Shaping a minibinder against a Parabacteroides DUF4923 protein

The binder covers a surface made mostly of loops on a DUF4923 domain-containing protein from Parabacteroides. One extended, largely hydrophobic loop pairs with the second strand of the 86-residue binder, and a short helix and an arginine-bearing strand of the target lie alongside. All structures and outcomes here come from computational prediction and assessment of the interface, not from measurement.

Target sequence: MMVNRSFKFIKRVCMFLCLAVCFGCDSNSDSEEQIEQTEQRPNQPTEAIEANLNWKLAKLVEAGDEIKIPEELLKSEIACVIQFKEDGTFDGRMTANEINGSYAFNKETGKIELKLEMLTQVLDILYGDFEEMYLDYLFKKVYSYSQSDDGLYLYFGKDSYLKYQAK

Starting binder sequence: MKELFEAKNYEDVKKKLEEYLGDKELVEKMYEKIKEVLKDLKDGEEEDFVIGIWFKGKHIEFYIIALREDDDIKFKVFKKVEGEIN

Predicted structure:
């Protein structure tokens, strides 16, 4: 099996996504668990996520504090870009690794669920630690979004978010 | 994929990467990662992996196959064509 690690890595991600799915089940539930780990962003109506745009990561904020994104990643035309498709899938790239999966959102509540289904296994010599952190925020912690003319925000807390701009 | 070279041991893979890239500092980081990945590779085992670098404004990926035979690890190193999916 020539790229066995890719398949093993995907299996780990699938197990992780199963846990996330149970945590992020549709409509029902909900609210009780959101409190223990991060201060929650309230439900808010917002625009639908605009499909078929390339969303470039522009800013990362945790608990009100901006986390520096390495400048080379900000300048890259390919790194840290996500495209959401009309069929409910996404594809994109972290620092070195390509991703794809599925997403669903509710524009009346601003809730979003992202399921990572494929992640390549490239060891990024310079930015692997940033990539690991970015994967964690995006696929383990994000639960809410807003979209406006200012950009797409993916929230993992009241004052914690990933901000994207259309390219 | 394009095969770049074969190498007969750790020092040889480092030397050949230095010759290819012309950047000793970057190659030291690559070399340390290669050693880390292969630290538990046992006699007769083969391991393959991909490393990525940011070099002269571009992202470059190397596919590396390593085979441990007795006291040595032999390498085949390939450069991935941009846009290719593994």
């Amino acid at each position: 099996m020539m790229v066995n690690r890719s398949f093993k890595f995907i299996k780990r991600v699938c197990m992780f996504l199963c846990l996330a799915v149970c945590f992020g089940c549709d409509s029902n539930s909900d609210s009780e668990e959101q409190i223990e780990q991060t201060e929650q962003r309230p439900n808010q109506p917002t625009e639908a996520i605009e499909a078929n745009l390339n969303w470039k990561l522009a800013k990362l904020v945790e608990a009100g504090d901006e986390i520096k994104i390495p400048e080379e990643l900000l300048k890259s035309e390919i790194a840290c870009v996500i495209q959401f498709k009309e069929d409910g899938t996404f594809d994109g790239r972290m620092t070195a690794n390509e991703i794809n999966g599925s997403y669903a959102f509710n524009k009346e509540t601003g809730k979003i669920e992202l399921k990572l289904e494929m992640l390549t296994q490239v060891l990024d010599i310079l930015y692997g630690d940033f990539e690991e952190m970015y994967l964690d925020y995006l696929f383990k912690k994000v639960y809410s979004y807003s979209q406006s003319d200012d950009g797409l925000y993916l929230y993992f807390g009241k004052d914690s978010y990933l901000k994207y701009q259309a390219k | 994929m394009k095969e770049l070279f074969e190498a007969k041991n750790y020092e040889d893979v480092k030397k050949k990467l230095e010759e290819y890239l012309g950047d000793k500092e970057l190659v030291e980081k690559m070399y340390e990662k290669i050693k880390e990945v292969l630290k538990d590779l046992k006699d007769g085992e083969e391991e393959d992996f991909v490393i990525g670098i940011w070099f002269k404004g571009k992202h470059i990926e190397f596919y590396i196959i390593a085979l441990r035979e007795d006291d040595d690890i032999k390498f085949k190193v390939f450069k991935k064509v941009e846009g290719e999916i593994n």

What happens when the binder takes the change Glu61→Asp, shortening a third-strand side chain that rests against target Val122? Predicted binding is unchanged, and the starting design is kept. Aspartate still reaches Val122, so this contact seems not to need the extra carbon.

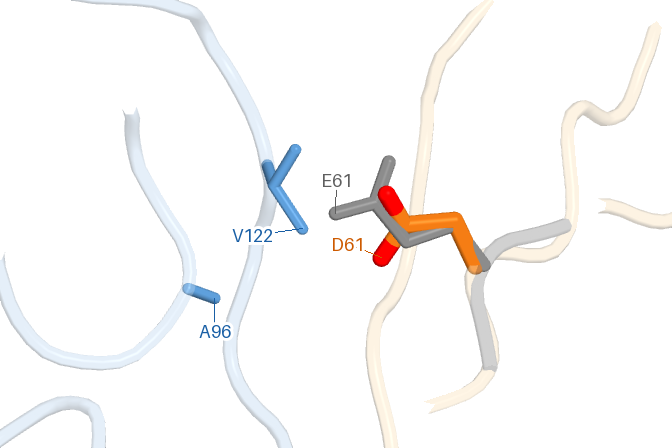
Glu61→Asp beside target Ala96 and Val122, with the old side chain in gray, the new one in orange and target residues in blue. The close-ups each come from a single predicted structure, whose polar contacts are dashed; a bond that most other predictions lack is treated as absent in the text.

How does the binder fare with Met30→Tyr and Ile51→Met together? Met30, in its second helix, touches target Ile125, while Ile51, in its second strand, meets target Leu123 and Ile125. The predicted loss is large, and the pair is dropped. No reliable placement on the target emerges, so there are no new contacts to read. A bulky ring and a flexible chain may fit poorly around Ile125, but their effects cannot be separated.

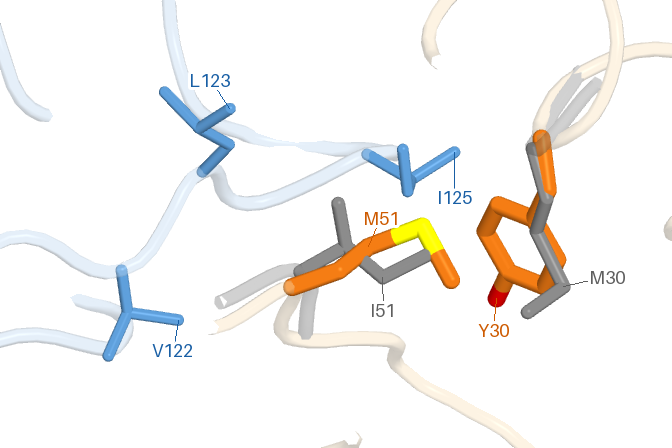
Met30→Tyr and Ile51→Met, overlaid on the earlier pose, with target Val122, Leu123 and Ile125.

What about Tyr63→Asp, at a third-strand position with no lasting target contact? The design ranks about level with the start and is not adopted. Aspartate makes no consistent contact either, which probably explains why trading a ring for a charge matters so little.

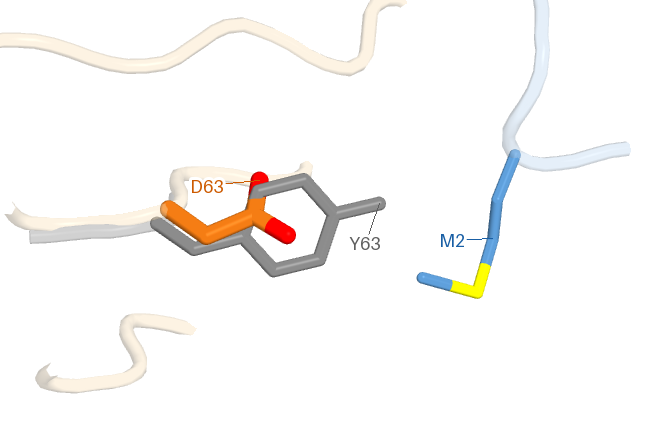
Tyr63→Asp, shown with target Met2.

What comes of combining Val37→Pro with His59→Arg? Binder Val37, in the second helix, grazes target Leu123. His59, in the third strand, hydrogen-bonds to target Arg93 and lies against both it and Ala96. This design ranks far lower and is discarded. Proline still grazes Leu123. Arginine keeps the Ala96 contact and forms a salt bridge with target Asp124, but brings its positive charge near Arg93. Binder Lys33 loses target Leu123, and binder Trp54 loses target Leu126 and its hydrogen bond to Asp124. Charge repulsion, a proline straining the helix, or both could be responsible.

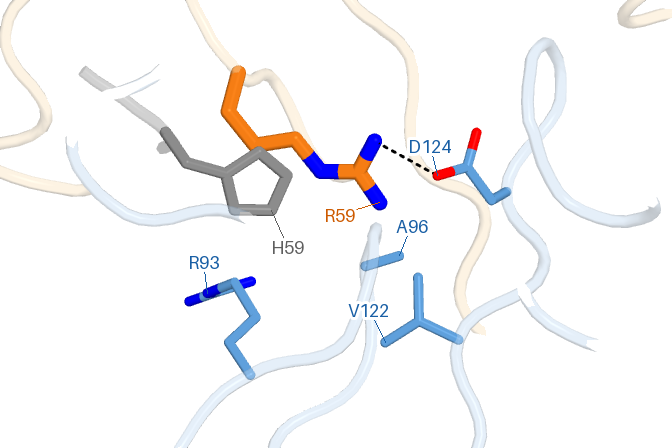
His59→Arg among target Arg93, Ala96, Val122 and Asp124.

Does Phe49→Met matter, where the binder's second strand only brushes target Leu123? Predicted binding stays about the same, so phenylalanine remains. Methionine touches Leu123 just as lightly, suggesting that neither side chain contributes much here.

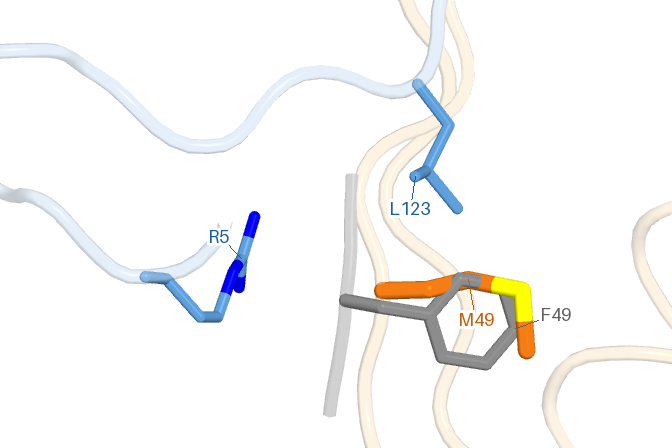
Phe49→Met with target Arg5 and Leu123.

How do Val50→Ile and Ile53→Gln affect that same strand? Binder Val50 leans on target Val122 and shares a backbone hydrogen bond with Leu123, while Ile53 sits against target Ile125. Predicted binding is reduced, and neither change is kept. Both new residues preserve those contacts, but binder Trp54 parts from target Leu126. Polar glutamine is plausibly a poorer neighbour for hydrophobic Ile125, though the added bulk at position 50 may also count.

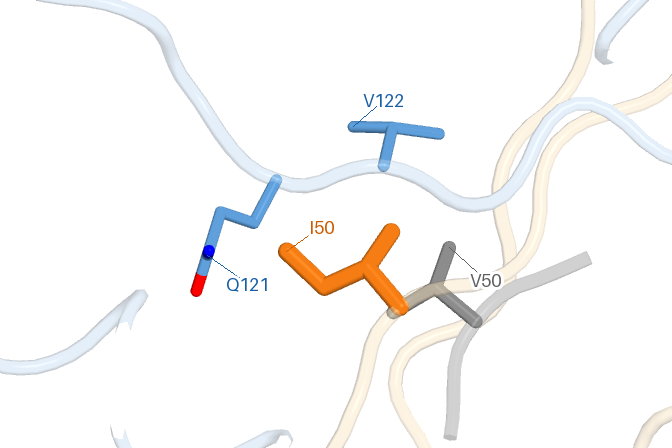
Val50→Ile next to target Gln121 and Val122.

What does Asp48→Ile do, at a second-strand position that makes no regular contact with the target? There is no predicted gain or loss, and the change is left behind. Isoleucine finds no stable partner either, so its hydrophobic surface apparently goes unused.

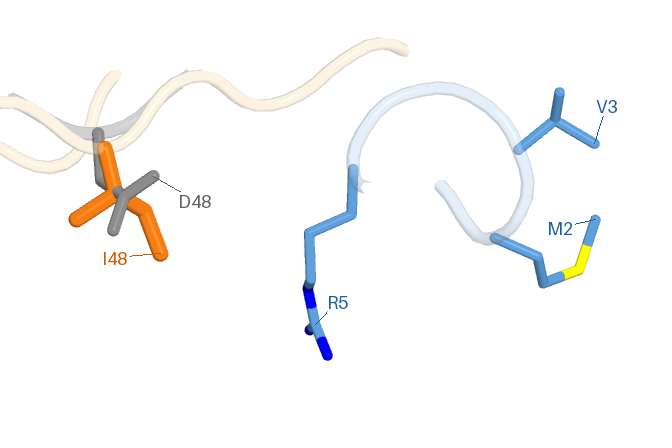
Asp48→Ile with target Met2, Val3 and Arg5.

And Lys33→Arg, where the binder's second helix lies across target Leu123 and Ile125? The ranking holds steady, and lysine stays. The binder shifts, yet arginine touches the same two residues. Both side chains have a long hydrocarbon stem, which is probably what this patch uses.

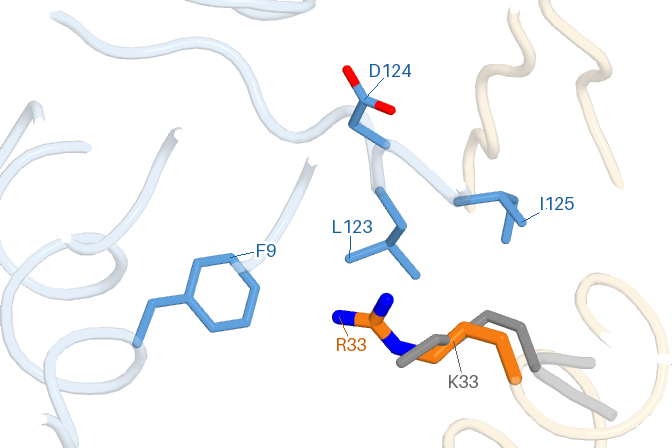
Lys33→Arg near target Phe9, Leu123, Asp124 and Ile125.

What follows from enlarging two second-strand residues, Phe49→Trp and Ile53→Phe? The first skims target Leu123 and the second contacts target Ile125. The result is a large predicted loss, and the starting design stands. Tryptophan now presses on Leu123 and phenylalanine retains Ile125, but binder Lys33 loses Leu123. Binder Trp54 picks up target Ile78 while giving up Leu73 and its hydrogen bond to Asp124. The larger rings may crowd their neighbours, although neither is tested alone.

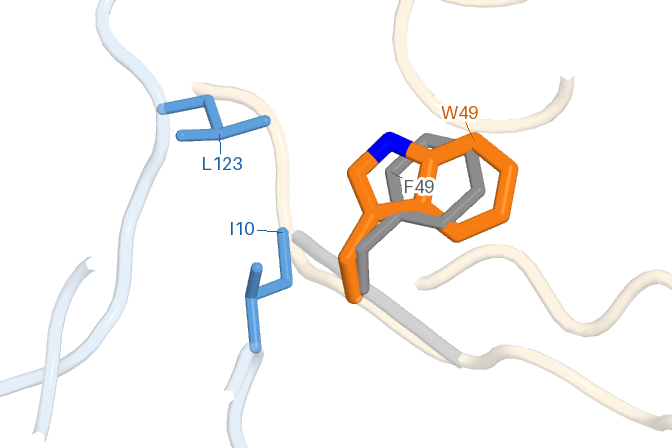
Phe49→Trp by target Ile10 and Leu123, with the old binder overlaid on the new pose.

How do Ile51→Leu and Trp54→Tyr compare with the start? Binder Ile51 touches target Leu123 and Ile125. Further along the strand, Trp54 contacts target Glu72, Leu73, Ser76, Ala79, Leu126 and Tyr127, and hydrogen-bonds to Asp124. Predicted binding is improved, and both changes carry forward in the best design so far.

Leucine keeps the contacts isoleucine had. Tyrosine sits against target Glu72, Leu73, Thr95 and Tyr127 and hydrogen-bonds to the backbone of Thr95, while binder Leu26 comes into contact with target Leu126. A smaller ring tipped with a hydroxyl may suit this partly polar site better, even though it touches fewer residues. This design alone cannot assign the credit.

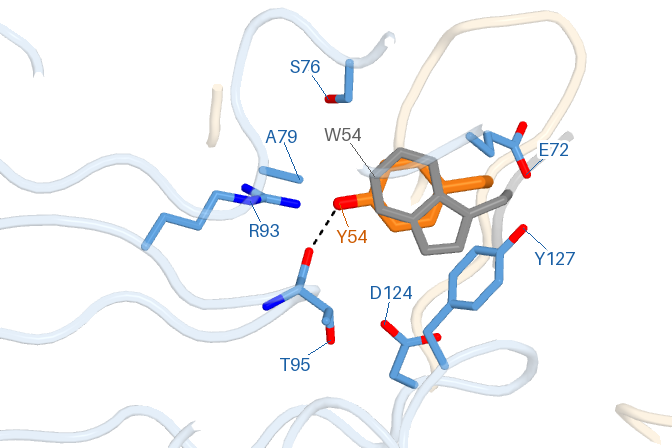
Trp54→Tyr amid target Glu72, Ser76, Ala79, Arg93, Thr95, Asp124 and Tyr127.

What if Glu61→Ala trims back the binder side chain that touches target Val122? The design ranks alongside the best design so far, which keeps its glutamate. Alanine has no consistent target contact. The binder moves, and its Glu82 forms a salt bridge with target Arg93 while approaching the like charge of target Glu98. These effects may cancel, or the Val122 contact may simply be worth little.

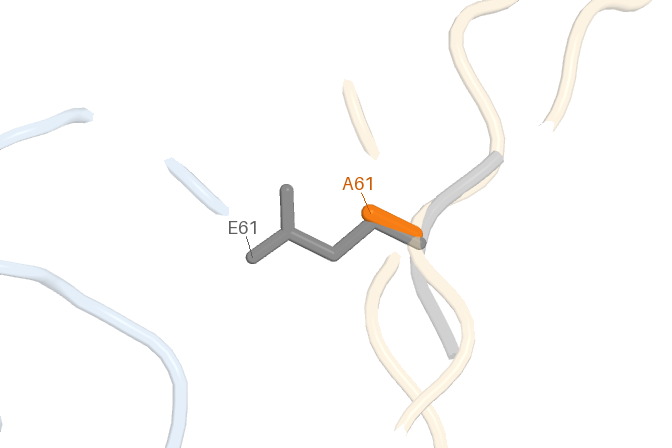
Glu61→Ala, with the old binder overlaid on the new pose.

Where do Leu51→Val and Gly52→Leu lead? Binder Leu51 meets the side chains of target Leu123 and Ile125, and Gly52 hydrogen-bonds to both, backbone to backbone. Predicted binding is sharply reduced, and the pair is set aside. Those contacts survive, and the new leucine reaches target Ala96. However, the binder repositions: its His59 no longer rests on target Arg93 and Ala96, and its Glu61 leaves target Val122. A side chain at 52 may wedge the third strand away, though the shorter valine could contribute.

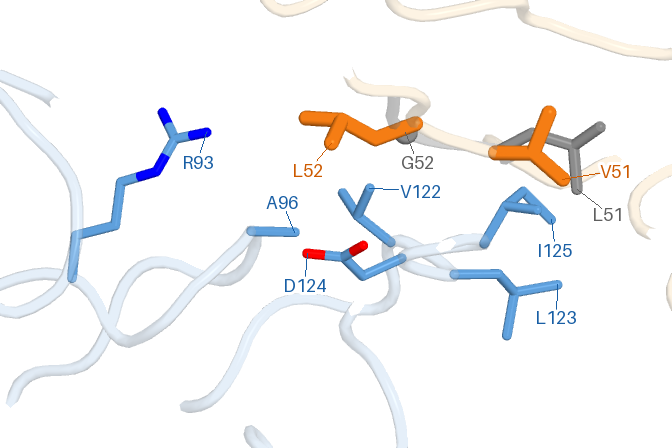
Leu51→Val and Gly52→Leu with target Arg93, Ala96 and Val122 through Ile125.

What does Leu51→Ile show, restoring the original binder residue against target Leu123 and Ile125? Predicted binding is essentially unchanged, and leucine is retained. Isoleucine touches the same pair. Since this design differs from the start only by Trp54→Tyr, it points to the tyrosine as the source of the earlier predicted gain.

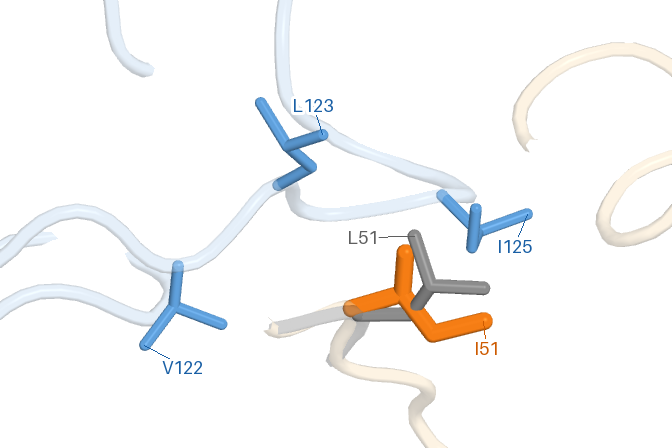
Leu51→Ile beside target Val122, Leu123 and Ile125, with the old binder overlaid on the new pose.

Does Asn86→Asp make a difference at the binder's last residue, which makes only glancing contact with target Arg93? It ranks about the same and is not carried forward. The pose shifts and aspartate settles on no target residue, perhaps because a loose chain end holds its charge in place poorly.

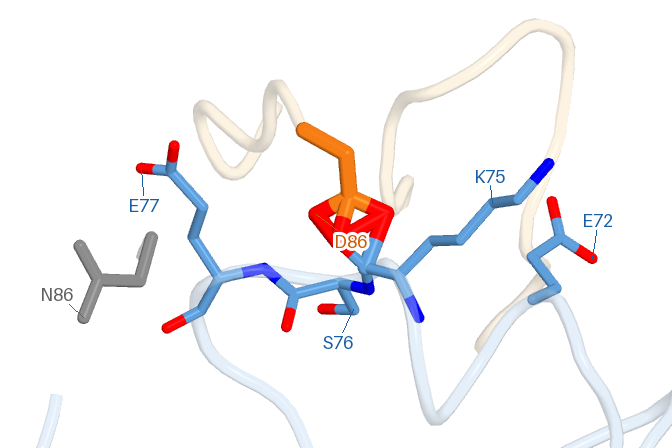
Asn86→Asp with target Glu72, Lys75, Ser76 and Glu77, the old binder overlaid on the new pose.

What is the effect of Gly52→Ala with Ile53→Met? Binder Gly52 pairs with the backbone of target Leu123 and Ile125, and Ile53 rests on Ile125. The design ranks far lower than the best design so far and is dropped. The hydrogen bonds and the Ile125 contact persist, but the binder shifts and its His59 stops lying against target Arg93. Both replacements of Gly52 thus coincide with a disturbed His59, suggesting little room for even a methyl group. Each comes with a second change, however, and methionine may share the blame here.

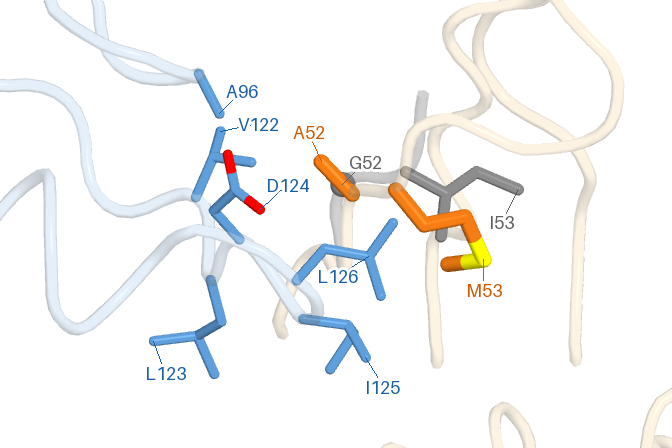
Gly52→Ala and Ile53→Met with target Ala96 and Val122 through Leu126.

How about Leu26→Ile, where the binder's second helix touches target Leu126? The prediction hardly moves, so leucine stays. Isoleucine keeps the contact, which appears indifferent to where the side chain branches.

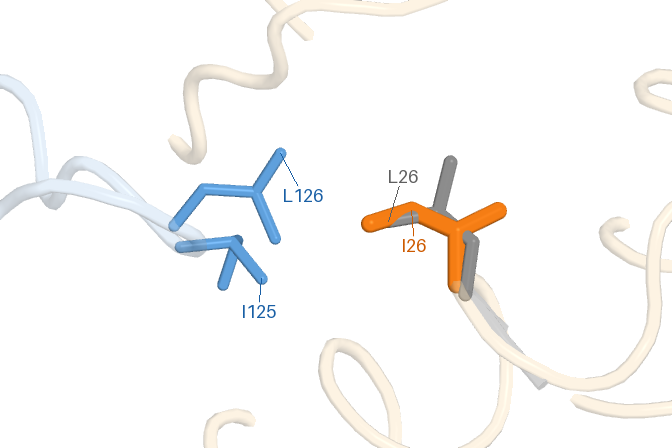
Leu26→Ile near target Ile125 and Leu126, with the old binder overlaid on the new pose.

What happens with Gly83→Glu, at a fourth-strand position that has no lasting contact with the target? It brings a predicted gain and becomes the best design so far. Glutamate forms a salt bridge with target Arg93 and lies against target Ile78. As the pose adjusts, binder Ile85 also meets Ile78 and makes a backbone hydrogen bond with target Glu77. The charge pair probably anchors this end of the binder, drawing it against another target loop.

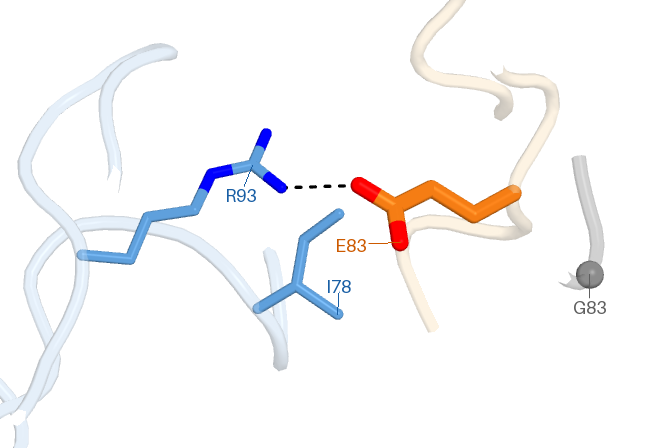
Gly83→Glu with target Ile78 and Arg93, the old binder overlaid on the new pose.

Which design is best overall? It is the one carrying Ile51→Leu, Trp54→Tyr and Gly83→Glu, which ranks far higher than the start and has a confidently predicted interface.

Final binder sequence: MKELFEAKNYEDVKKKLEEYLGDKELVEKMYEKIKEVLKDLKDGEEEDFVLGIYFKGKHIEFYIIALREDDDIKFKVFKKVEEEIN

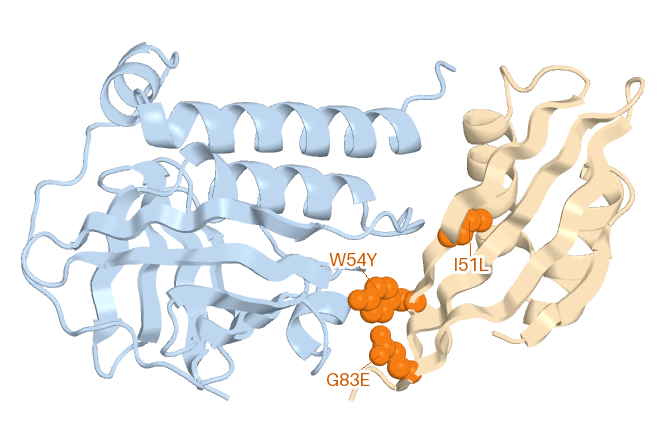
The whole final complex, with the target in pale blue, the binder in pale orange and side chains that differ from the start as orange spheres.

What, then, does this target want from a binder? The predictions favor a strand that pairs with the backbone of target Leu123 and Ile125 through binder Val50 and Gly52. Around it, binder Leu26, Met30, Phe49, Leu51, Ile53 and the stem of Lys33 cover the target's hydrophobic Leu123, Ile125 and Leu126. Leucine and isoleucine serve equally at 26 and 51, as do lysine and arginine at 33.

Beside this core, the predictions favor well-placed polar groups: tyrosine over tryptophan at binder position 54, bonding to the backbone of target Thr95, and glutamate at 83. In the final model, binder Tyr54, His59 and Glu83 all engage target Arg93. The single changes at binder positions 48, 49, 61, 63 and 86 make little difference.

The designs to avoid, by these predictions, put a side chain at binder position 52, replace Ile53 with a polar, aromatic or more flexible residue, add bulkier rings at 30 or 49, place proline in the second helix, or bring a positive charge near target Arg93. Each of these warnings rests on paired changes, so none identifies a sole cause.